Biochemist: What stands out at this site is a glutamate on a target helix, an acidic spot beside a stretch of alanines and leucines. The target is a DNA-packaging protein from Oscillospiraceae, possibly one domain of it, and the binder is a nanobody.

Target sequence: MLTVQDLRAYLRLTSDKLDQEIQDTMDAAKLDLASAGMNDVDNALVDMAIKLYARWKFNYADKADQYRRDYQELKAALALVYPQGEEDQNV
Starting nanobody: QVQLVETGGGLVQPGGSLRLSCTASGFTVSNYSITWYRQAPGKQRELVAVILVSEDRENYTDSVRGRFTISRDNTKNMVYLQMNSLKPEDTAVYYCNVEHGFSWGQGTQVTVSS

In silico complex, binder last:
Amino acid sequence: MLTVQDLRAYLRLTSDKLDQEIQDTMDAAKLDLASAGMNDVDNALVDMAIKLYARWKFNYADKADQYRRDYQELKAALALVYPQGEEDQNV
Amino acid sequence: QVQLVETGGGLVQPGGSLRLSCTASGFTVSNYSITWYRQAPGKQRELVAVILVSEDRENYTDSVRGRFTISRDNTKNMVYLQMNSLKPEDTAVYYCNVEHGFSWGQGTQVTVSS
């Protein structure tokens, strides 16, 4: 399970002063992914997407644009397998 | 013309290994995230592995973690999926694709049978 402490470490922050902002960011990522059909957080690739979203929103290493693209790409790749099989029905 | 071509499939015994290749033409593979998917007969396509633009950021679905390795060879414009310790459950057609959802290729069949 991905935690606020995991994201704090992934963002290389050494104090808990931003933990509420990290939690709010994690919640926002989960809602965005859920709108694309990813409601189950017990998936390592969904966890990776949340990590990328956090680096994007925190402008980690001054590379927010790079992390935004990574997040959007992974979300799109995941969405190809979570829709109700619309791709399969069109074949 | 943008295209991804999958090769390297075959028939293999349980416990065996195969290396799949994804050859890109019409674009530079290092500029995009590349994802391997698989689809078994009668089942939905599933994501297997991803390698992101930020080099060496790869990840896997839980059922293949520790057995499969995705990698990129920028000099050959290719992405690989090394599959070890293969199980009958890995039997599927394997596809690679890129961030903008280019048309699916023909895929490459992997059959794991005792």

Structural biologist: That glutamate is Glu73 of the target. Nearby on the target are Asp70 on one side and Ala76, Ala77 and Leu80 on the other, with Met48 and Leu52 on a neighboring helix. Residues are counted sequentially along each chain, so the nanobody numbers follow no antibody scheme. Every structure and every binding result we discuss is computed; none has been measured. In the starting model, the nanobody's framework residues Tyr37, Leu47 and Trp104 cover the greasy part, and its CDRs reach the acidic part.

Biochemist: The first step is Thr35Lys, at the end of CDR1. It swaps a small polar side chain for a long, positively charged one. How does it fare?

Structural biologist: It is disfavored by the calculation, so Thr35 stays. Thr35 makes only slight contact with the target's Ala77. With Lys35, the model finds no reliable placement of the nanobody, so there are no new contacts to read. A likely reason is that a long charged chain suits the small, nonpolar Ala77 poorly.

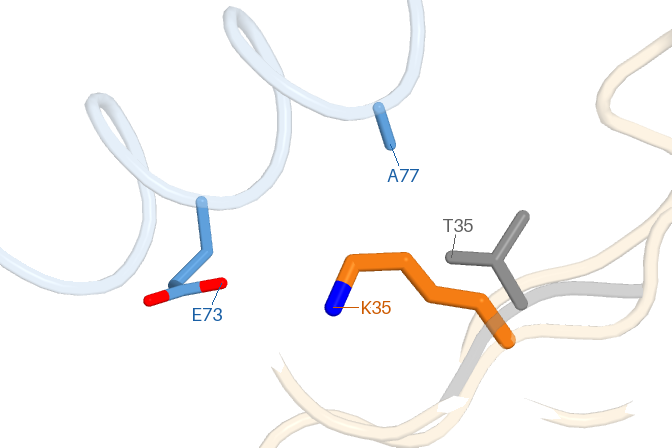
Close-up of Thr35Lys, with the old side chain in gray, the new one in orange, and the target's Glu73 and Ala77 in blue. The close-ups each come from a single predicted structure, whose polar contacts are dashed; the description keeps to bonds found in a majority of the models.

Biochemist: Next comes a triple step, Thr35Glu + Leu52Tyr + Ser54Trp. It puts a negative charge in CDR1 and two large aromatics in CDR2.

Structural biologist: Predicted affinity is much lower, and the best design so far is still the starting one. There, Leu52 nestles against the target's Met48, Leu52 and Asp70, while Ser54 hydrogen-bonds to Asp70. The variant has no dependable pose. The added bulk in CDR2 may be hard to fit, but the three substitutions came together and can't be judged separately.

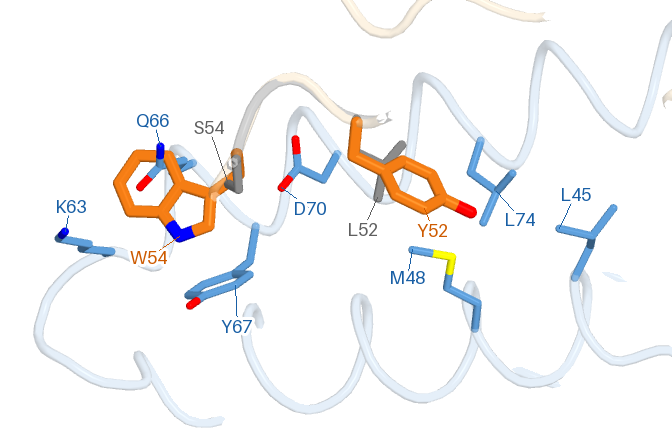
Close-up of Ser54Trp and Leu52Tyr, laid onto the earlier design's pose, near the target's Met48, Tyr67 and Asp70.

Biochemist: Then Asn31His + Leu52Gly + Ser54Arg. Here CDR2 position 52 loses its side chain altogether, and position 54 becomes positive.

Structural biologist: This is predicted to be strongly deleterious, and nothing is carried forward. In the best design so far, the backbone of Asn31 hydrogen-bonds to the target's Arg69, and Leu52 and Ser54 make the contacts I just described. The model can't place the variant with any confidence. Glycine has no side chain to fill Leu52's nonpolar role, which may contribute, though the other two changes could matter as well.

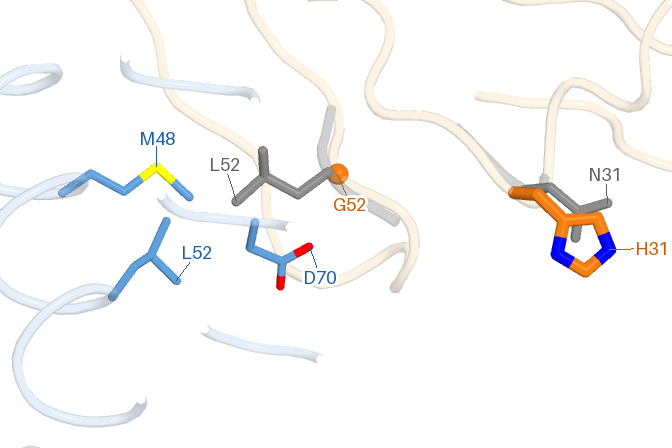
Close-up of Asn31His and Leu52Gly, laid onto the earlier design's pose, near the target's Met48, Leu52 and Asp70.

Biochemist: What about Asn31Tyr + Ser33Asp + Asn59Tyr? That is two aromatics, plus an acid in CDR1.

Structural biologist: Computed binding goes down by a large margin, so all three are dropped. Ser33 hydrogen-bonds to the target's Glu73 through both backbone and side chain, and Asn59 in CDR2 rests on Leu45 and Met48. No trustworthy interface replaces these. Asp33 would bring a negative charge toward Glu73, a plausible source of repulsion, but the step doesn't isolate it.

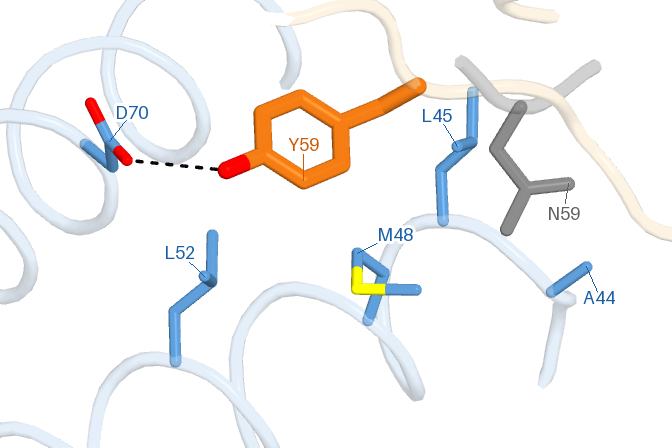
Close-up of Asn59Tyr, with the target's Ala44, Leu45, Met48, Leu52 and Asp70.

Biochemist: Now a single substitution, Leu52His, which trades a greasy CDR2 side chain for a polar ring.

Structural biologist: The calculation disfavors it heavily, and this time one residue accounts for the whole change. Leu52 sits against the target's Met48 and Leu52 and alongside Asp70. With His52, the modelled complex has no convincing pose. The inference is that this pocket wants a nonpolar side chain, and histidine is too polar for it. Leu52 stays.

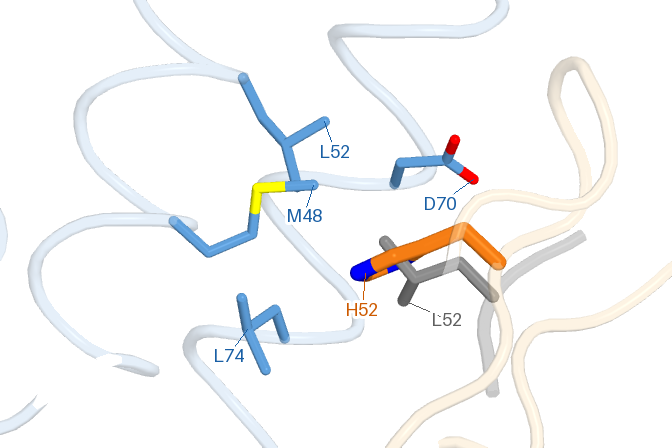
Close-up of Leu52His, with the target's Met48, Leu52, Asp70 and Leu74.

Biochemist: One position along in CDR2 is Val53Ser, nonpolar to small and polar.

Structural biologist: That is predicted to be beneficial, and Ser53 joins the best design so far. Val53 only grazes the target's Asp70 and Glu73. Ser53 hydrogen-bonds to Glu73 through both its backbone and its side chain. Valine's side chain can't hydrogen-bond, so serine's hydroxyl probably suits this acidic neighbor better.

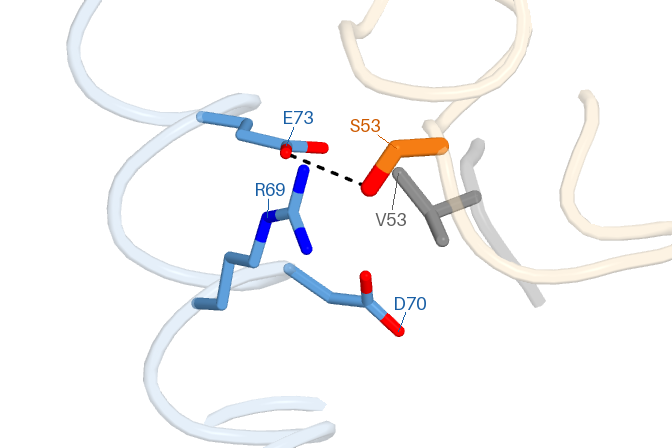
Close-up of Val53Ser, with the target's Arg69, Asp70 and Glu73.

Biochemist: With Ser53 in place, the next step is Ser33Asn + Leu52His + Glu58Asp, so histidine returns at 52 with two milder changes.

Structural biologist: Predicted affinity is far lower again, and the best design so far is unchanged. In it, Ser33 lies against the target's Glu73, Leu52 against Met48, Asp70 and Leu74, and Glu58 has little contact with Met48. The variant yields no pose worth reading. Since Leu52His was heavily disfavored by itself, it may well dominate here, but Ser33Asn and Glu58Asp remain unresolved.

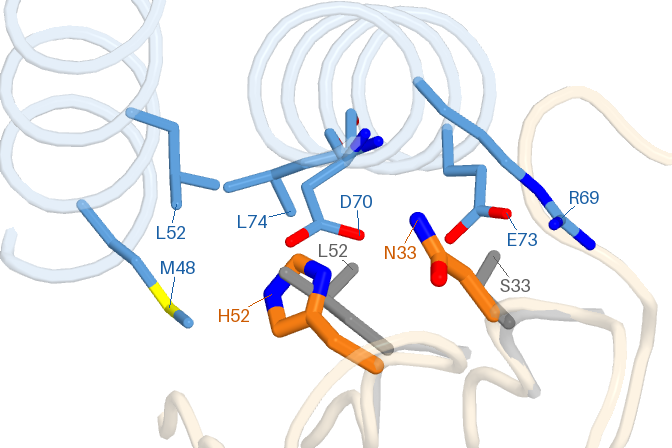
Close-up of Leu52His and Ser33Asn, laid onto the earlier design's pose, near the target's Met48, Asp70 and Glu73.

Biochemist: Consider Asn31Asp + Arg57Glu + Glu99Asp. It reverses the charge at 57 and shortens the acid at CDR3 position 99.

Structural biologist: The prediction is neutral, so the substitutions aren't kept. Arg57 in CDR2 forms a salt bridge with the target's Asp70 but also sits near Arg55, a like charge. Glu57 loses the salt bridge and only skims Met48. Asp99, like Glu99, remains close to the negative Glu73. Perhaps Arg57's attraction and repulsion roughly cancel, making it cheap to lose.

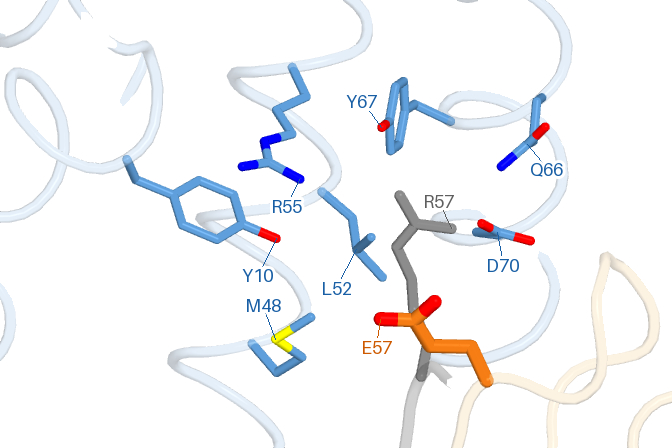
Close-up of Arg57Glu, with the target's Tyr10, Met48, Arg55 and Asp70.

Biochemist: Gly101Ser is a small change in CDR3, adding one hydroxyl group.

Structural biologist: It makes essentially no difference to computed binding, and Gly101 remains. Either residue has only light contact with the target's Leu80. A small side chain at the edge of the contact has little to gain or lose.

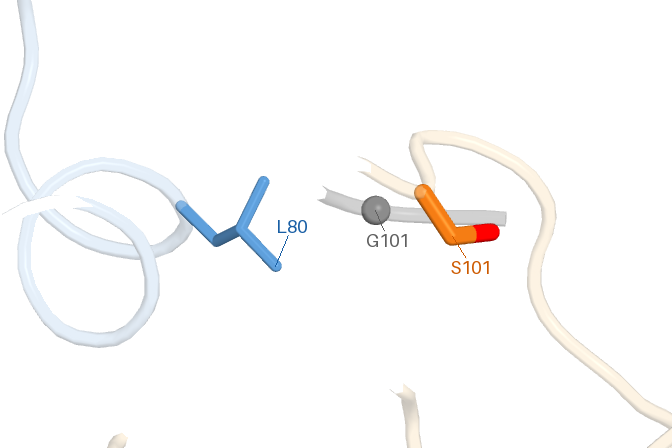
Close-up of Gly101Ser, with the target's Leu80.

Biochemist: Back to position 53, with Ser53Tyr: small and polar to large and aromatic.

Structural biologist: Predicted affinity stays about level, so Ser53 is retained. The two hydrogen bonds to the target's Glu73 disappear, and Tyr53 lies against Arg69 instead. An aromatic ring can pair well with a positively charged side chain, which may make up for the lost hydrogen bonds.

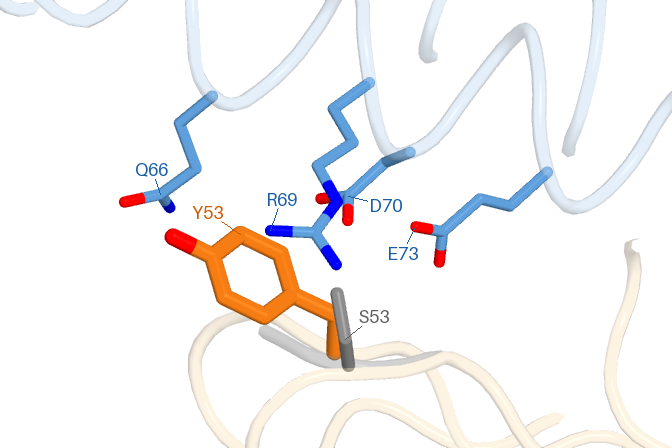
Close-up of Ser53Tyr, with the target's Gln66, Arg69, Asp70 and Glu73.

Biochemist: Asn31Leu + Asn97Gly + Val98Pro touches CDR1 and the start of CDR3.

Structural biologist: The calculation disfavors this trio, and the best design so far stands. None of the three original residues has more than slight contact with the target, and their replacements do no better. The larger shifts are elsewhere: Tyr37 loses its hydrogen bond to the backbone of Ala77, and Ser33 moves from Glu73 to a hydrogen bond with Asp70. Ser54 gains contact with Tyr67 and a backbone hydrogen bond to Asp70, evidently without compensating. Glycine and proline may reshape the CDR3 loop, but that is only an inference.

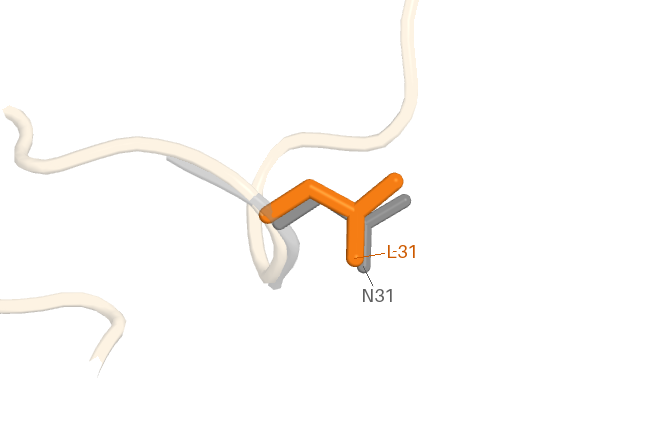
Close-up of Asn31Leu, with the old binder laid onto the new pose and no target residue close enough to be drawn.

Biochemist: Glu99Gln, also in CDR3, keeps nearly the same shape but removes the negative charge.

Structural biologist: Computed binding goes up, and Gln99 is carried forward. Glu99 lies against the target's Glu73, negative beside negative. Gln99 rests on Ala76 and Ala77 instead. Relief from that repulsion is the likely reason, and it fits the earlier step in which Asp99 kept the charge and brought no gain.

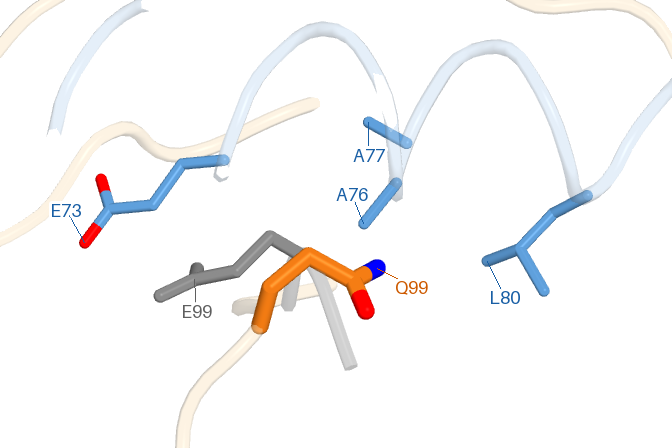
Close-up of Glu99Gln, with the target's Glu73, Ala76, Ala77 and Leu80.

Biochemist: Next is Ser33Ala + Ser54Ile + Arg57Lys. Two serines become nonpolar, and one positive residue replaces another.

Structural biologist: The trio is favored by the calculation, and all three enter the best design so far. Ala33 gives up the side-chain hydrogen bond to the target's Glu73 but keeps the backbone one. Ile54 spreads over Lys63, Gln66, Tyr67 and Asp70, with a backbone hydrogen bond to Asp70, where Ser54 touched Gln66 and hydrogen-bonded to Asp70. Lys57, like Arg57, barely reaches Met48. Asn59 also gains a hydrogen bond to the backbone of Ala44. Ile54's larger nonpolar surface is the plainest candidate for the gain, though the step doesn't prove it.

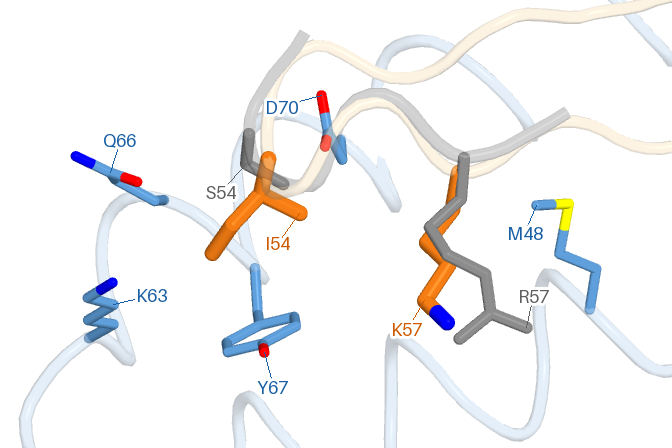
Close-up of Ser54Ile and Arg57Lys, with the target's Met48, Lys63, Gln66, Tyr67 and Asp70.

Biochemist: Does position 57 need a charge at all? Lys57Ile asks that directly.

Structural biologist: The substitution is predicted to be neutral, so Lys57 stays. Ile57 makes fuller contact with the target's Met48, and Val50 does too, but Asn59 loses its hydrogen bond to the backbone of Ala44. Better nonpolar contact and a lost polar one may simply balance.

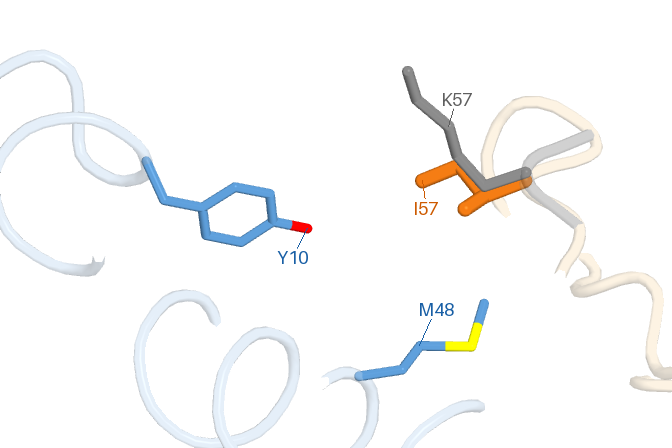
Close-up of Lys57Ile, with the target's Tyr10 and Met48.

Biochemist: Leu52Glu puts a full negative charge at position 52.

Structural biologist: It is predicted to be severely deleterious, and Leu52 is kept. Leucine's contacts with the target's Met48, Leu52 and Asp70 give way to a model without a credible pose. A negative side chain suits neither the greasy neighbors nor the acidic Asp70.

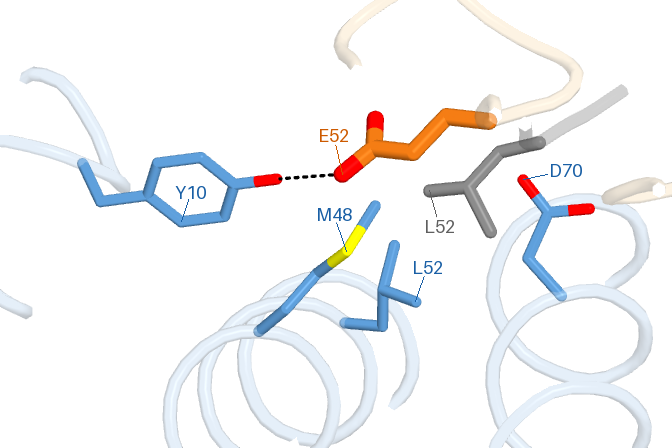
Close-up of Leu52Glu, with the target's Tyr10, Met48, Leu52 and Asp70.

Biochemist: Then Asn31Arg + Glu58Ile + Gln99Tyr, one substitution in each CDR.

Structural biologist: Predicted affinity falls sharply, and none of them is adopted. Arg31 keeps the backbone hydrogen bond to the target's Arg69 but sets two positive charges close together, which may hurt. Ile58 meets Met48 as lightly as Glu58 does. Tyr99 shifts from Ala76 and Ala77 to Glu73 and Ala76. So much contact survives that the size of the drop isn't really explained.

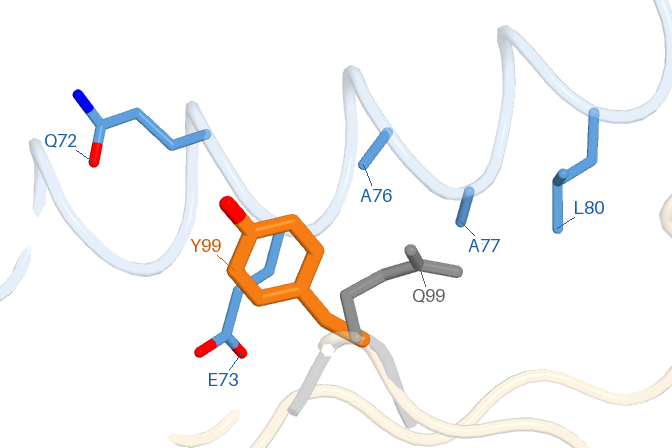
Close-up of Gln99Tyr, with the target's Gln72, Glu73, Ala76, Ala77 and Leu80.

Biochemist: Tyr32Lys + Ala33Thr + Lys57Arg brings a positive charge into CDR1, a hydroxyl back at 33, and arginine back at 57.

Structural biologist: Computed binding goes down, so the best design so far keeps Tyr32, Ala33 and Lys57. Tyr32 lies against the target's Glu73, whereas Lys32 hardly meets it, despite the opposite charge. Thr33 adds a side-chain hydrogen bond to Glu73, and Arg57 gains one to Tyr10 but sits near the like-charged Arg55. Gln99 also loses its contact with Ala77. Losing the aromatic contact of Tyr32 may outweigh the gains, though the changes aren't separated.

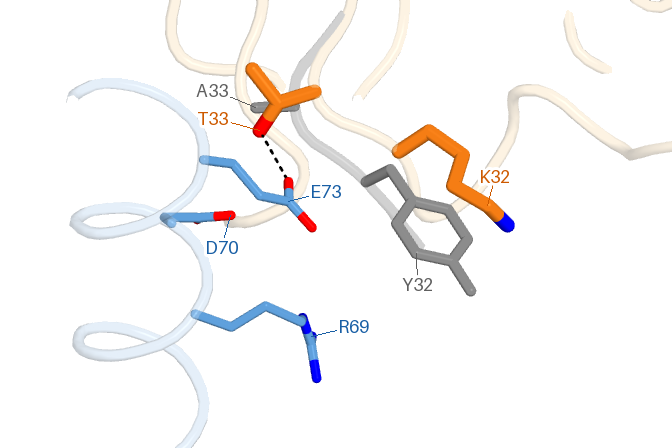
Close-up of Ala33Thr and Tyr32Lys, with the target's Arg69, Asp70 and Glu73.

Biochemist: What do the predictions say about Asn31Asp + Glu58Thr + Phe102Gly?

Structural biologist: They favor it, and all three substitutions are carried forward. The contacts don't tell us why. Asn31's backbone hydrogen bond to the target's Arg69 is gone, and Asp31 has no lasting contact. Thr58 grazes Met48 just as Glu58 did, and position 102 in CDR3 doesn't steadily touch the target before or after.

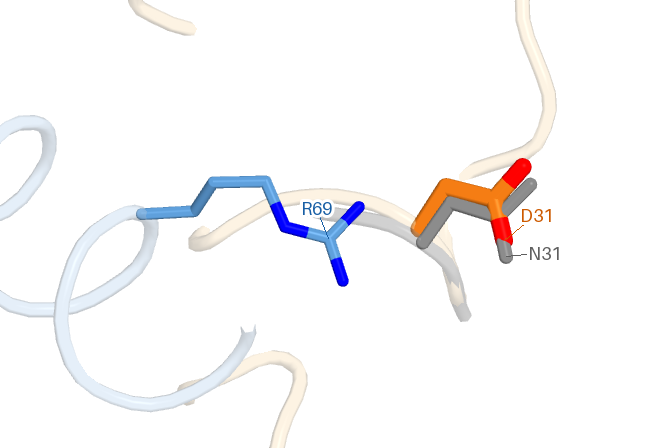
Close-up of Asn31Asp, with the target's Arg69.

Biochemist: And Ile54Ser + Gln99Glu + Gly102Phe, which restores the starting residues at three positions?

Structural biologist: The combination is strongly disfavored by the calculation, so Ile54, Gln99 and Gly102 stay. Ser54 keeps contact with the target's Gln66 and a hydrogen bond to Asp70, but loses Lys63 and Tyr67. Glu99 makes only slight contact with Glu73, Ala76 and Ala77. Ala33 and Thr35 pick up contacts with Glu73 and Ala77, while Ser53 loses its backbone hydrogen bond to Asp70. Less nonpolar cover at 54 is one likely cost, but the blame can't be divided.

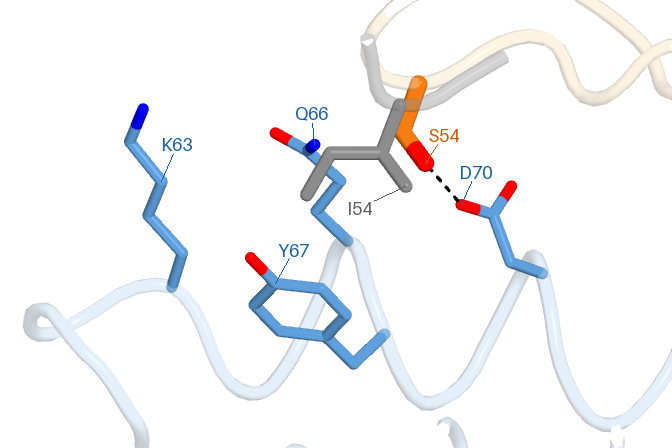
Close-up of Ile54Ser, with the target's Lys63, Gln66, Tyr67 and Asp70.

Biochemist: So which design finishes as the overall best?

Structural biologist: The one that came out of Asn31Asp + Glu58Thr + Phe102Gly. It also carries Ser33Ala, Val53Ser, Ser54Ile, Arg57Lys and Glu99Gln, and its predicted affinity is far higher than the starting design's.

Final design: QVQLVETGGGLVQPGGSLRLSCTASGFTVSDYAITWYRQAPGKQRELVAVILSIEDKTNYTDSVRGRFTISRDNTKNMVYLQMNSLKPEDTAVYYCNVQHGGSWGQGTQVTVSS

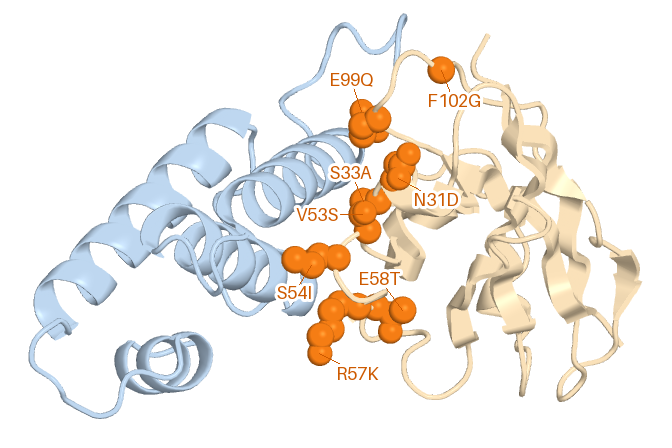
The whole final complex, with the target in pale blue, the binder in pale orange, and the side chains that differ from the start as orange spheres.

Biochemist: What does this target want from a binder, then?

Structural biologist: The predictions favor a nonpolar core with well-chosen polar contacts around it. Leucine at 52 is the clearest need: histidine and glutamate each fail there alone, and the tyrosine and glycine combinations fail too. Framework residues Tyr37, Leu47 and Trp104 cover the target's Ala77, Leu78 and Leu80 in the final model, but no step tests them.

Biochemist: And around the acidic residues?

Structural biologist: At 99, the predictions favor a neutral, polar glutamine over glutamate, which sits too near Glu73. Tyrosine there appears only in a failed combination. At 53, serine beats valine, and tyrosine does about as well as serine. At 54, a nonpolar isoleucine looks best, though it was always tested in company. Tyr32 and a small residue at 33 also look worth keeping, with the same caution.

Biochemist: Where is there freedom, and what should be avoided?

Structural biologist: Position 57 tolerates lysine or isoleucine, and 101 accepts glycine or serine. The gain from the changes at 31, 58 and 102 remains unexplained. The predictions advise against polar or charged side chains at 52, lysine at 35, and negative charge facing Glu73.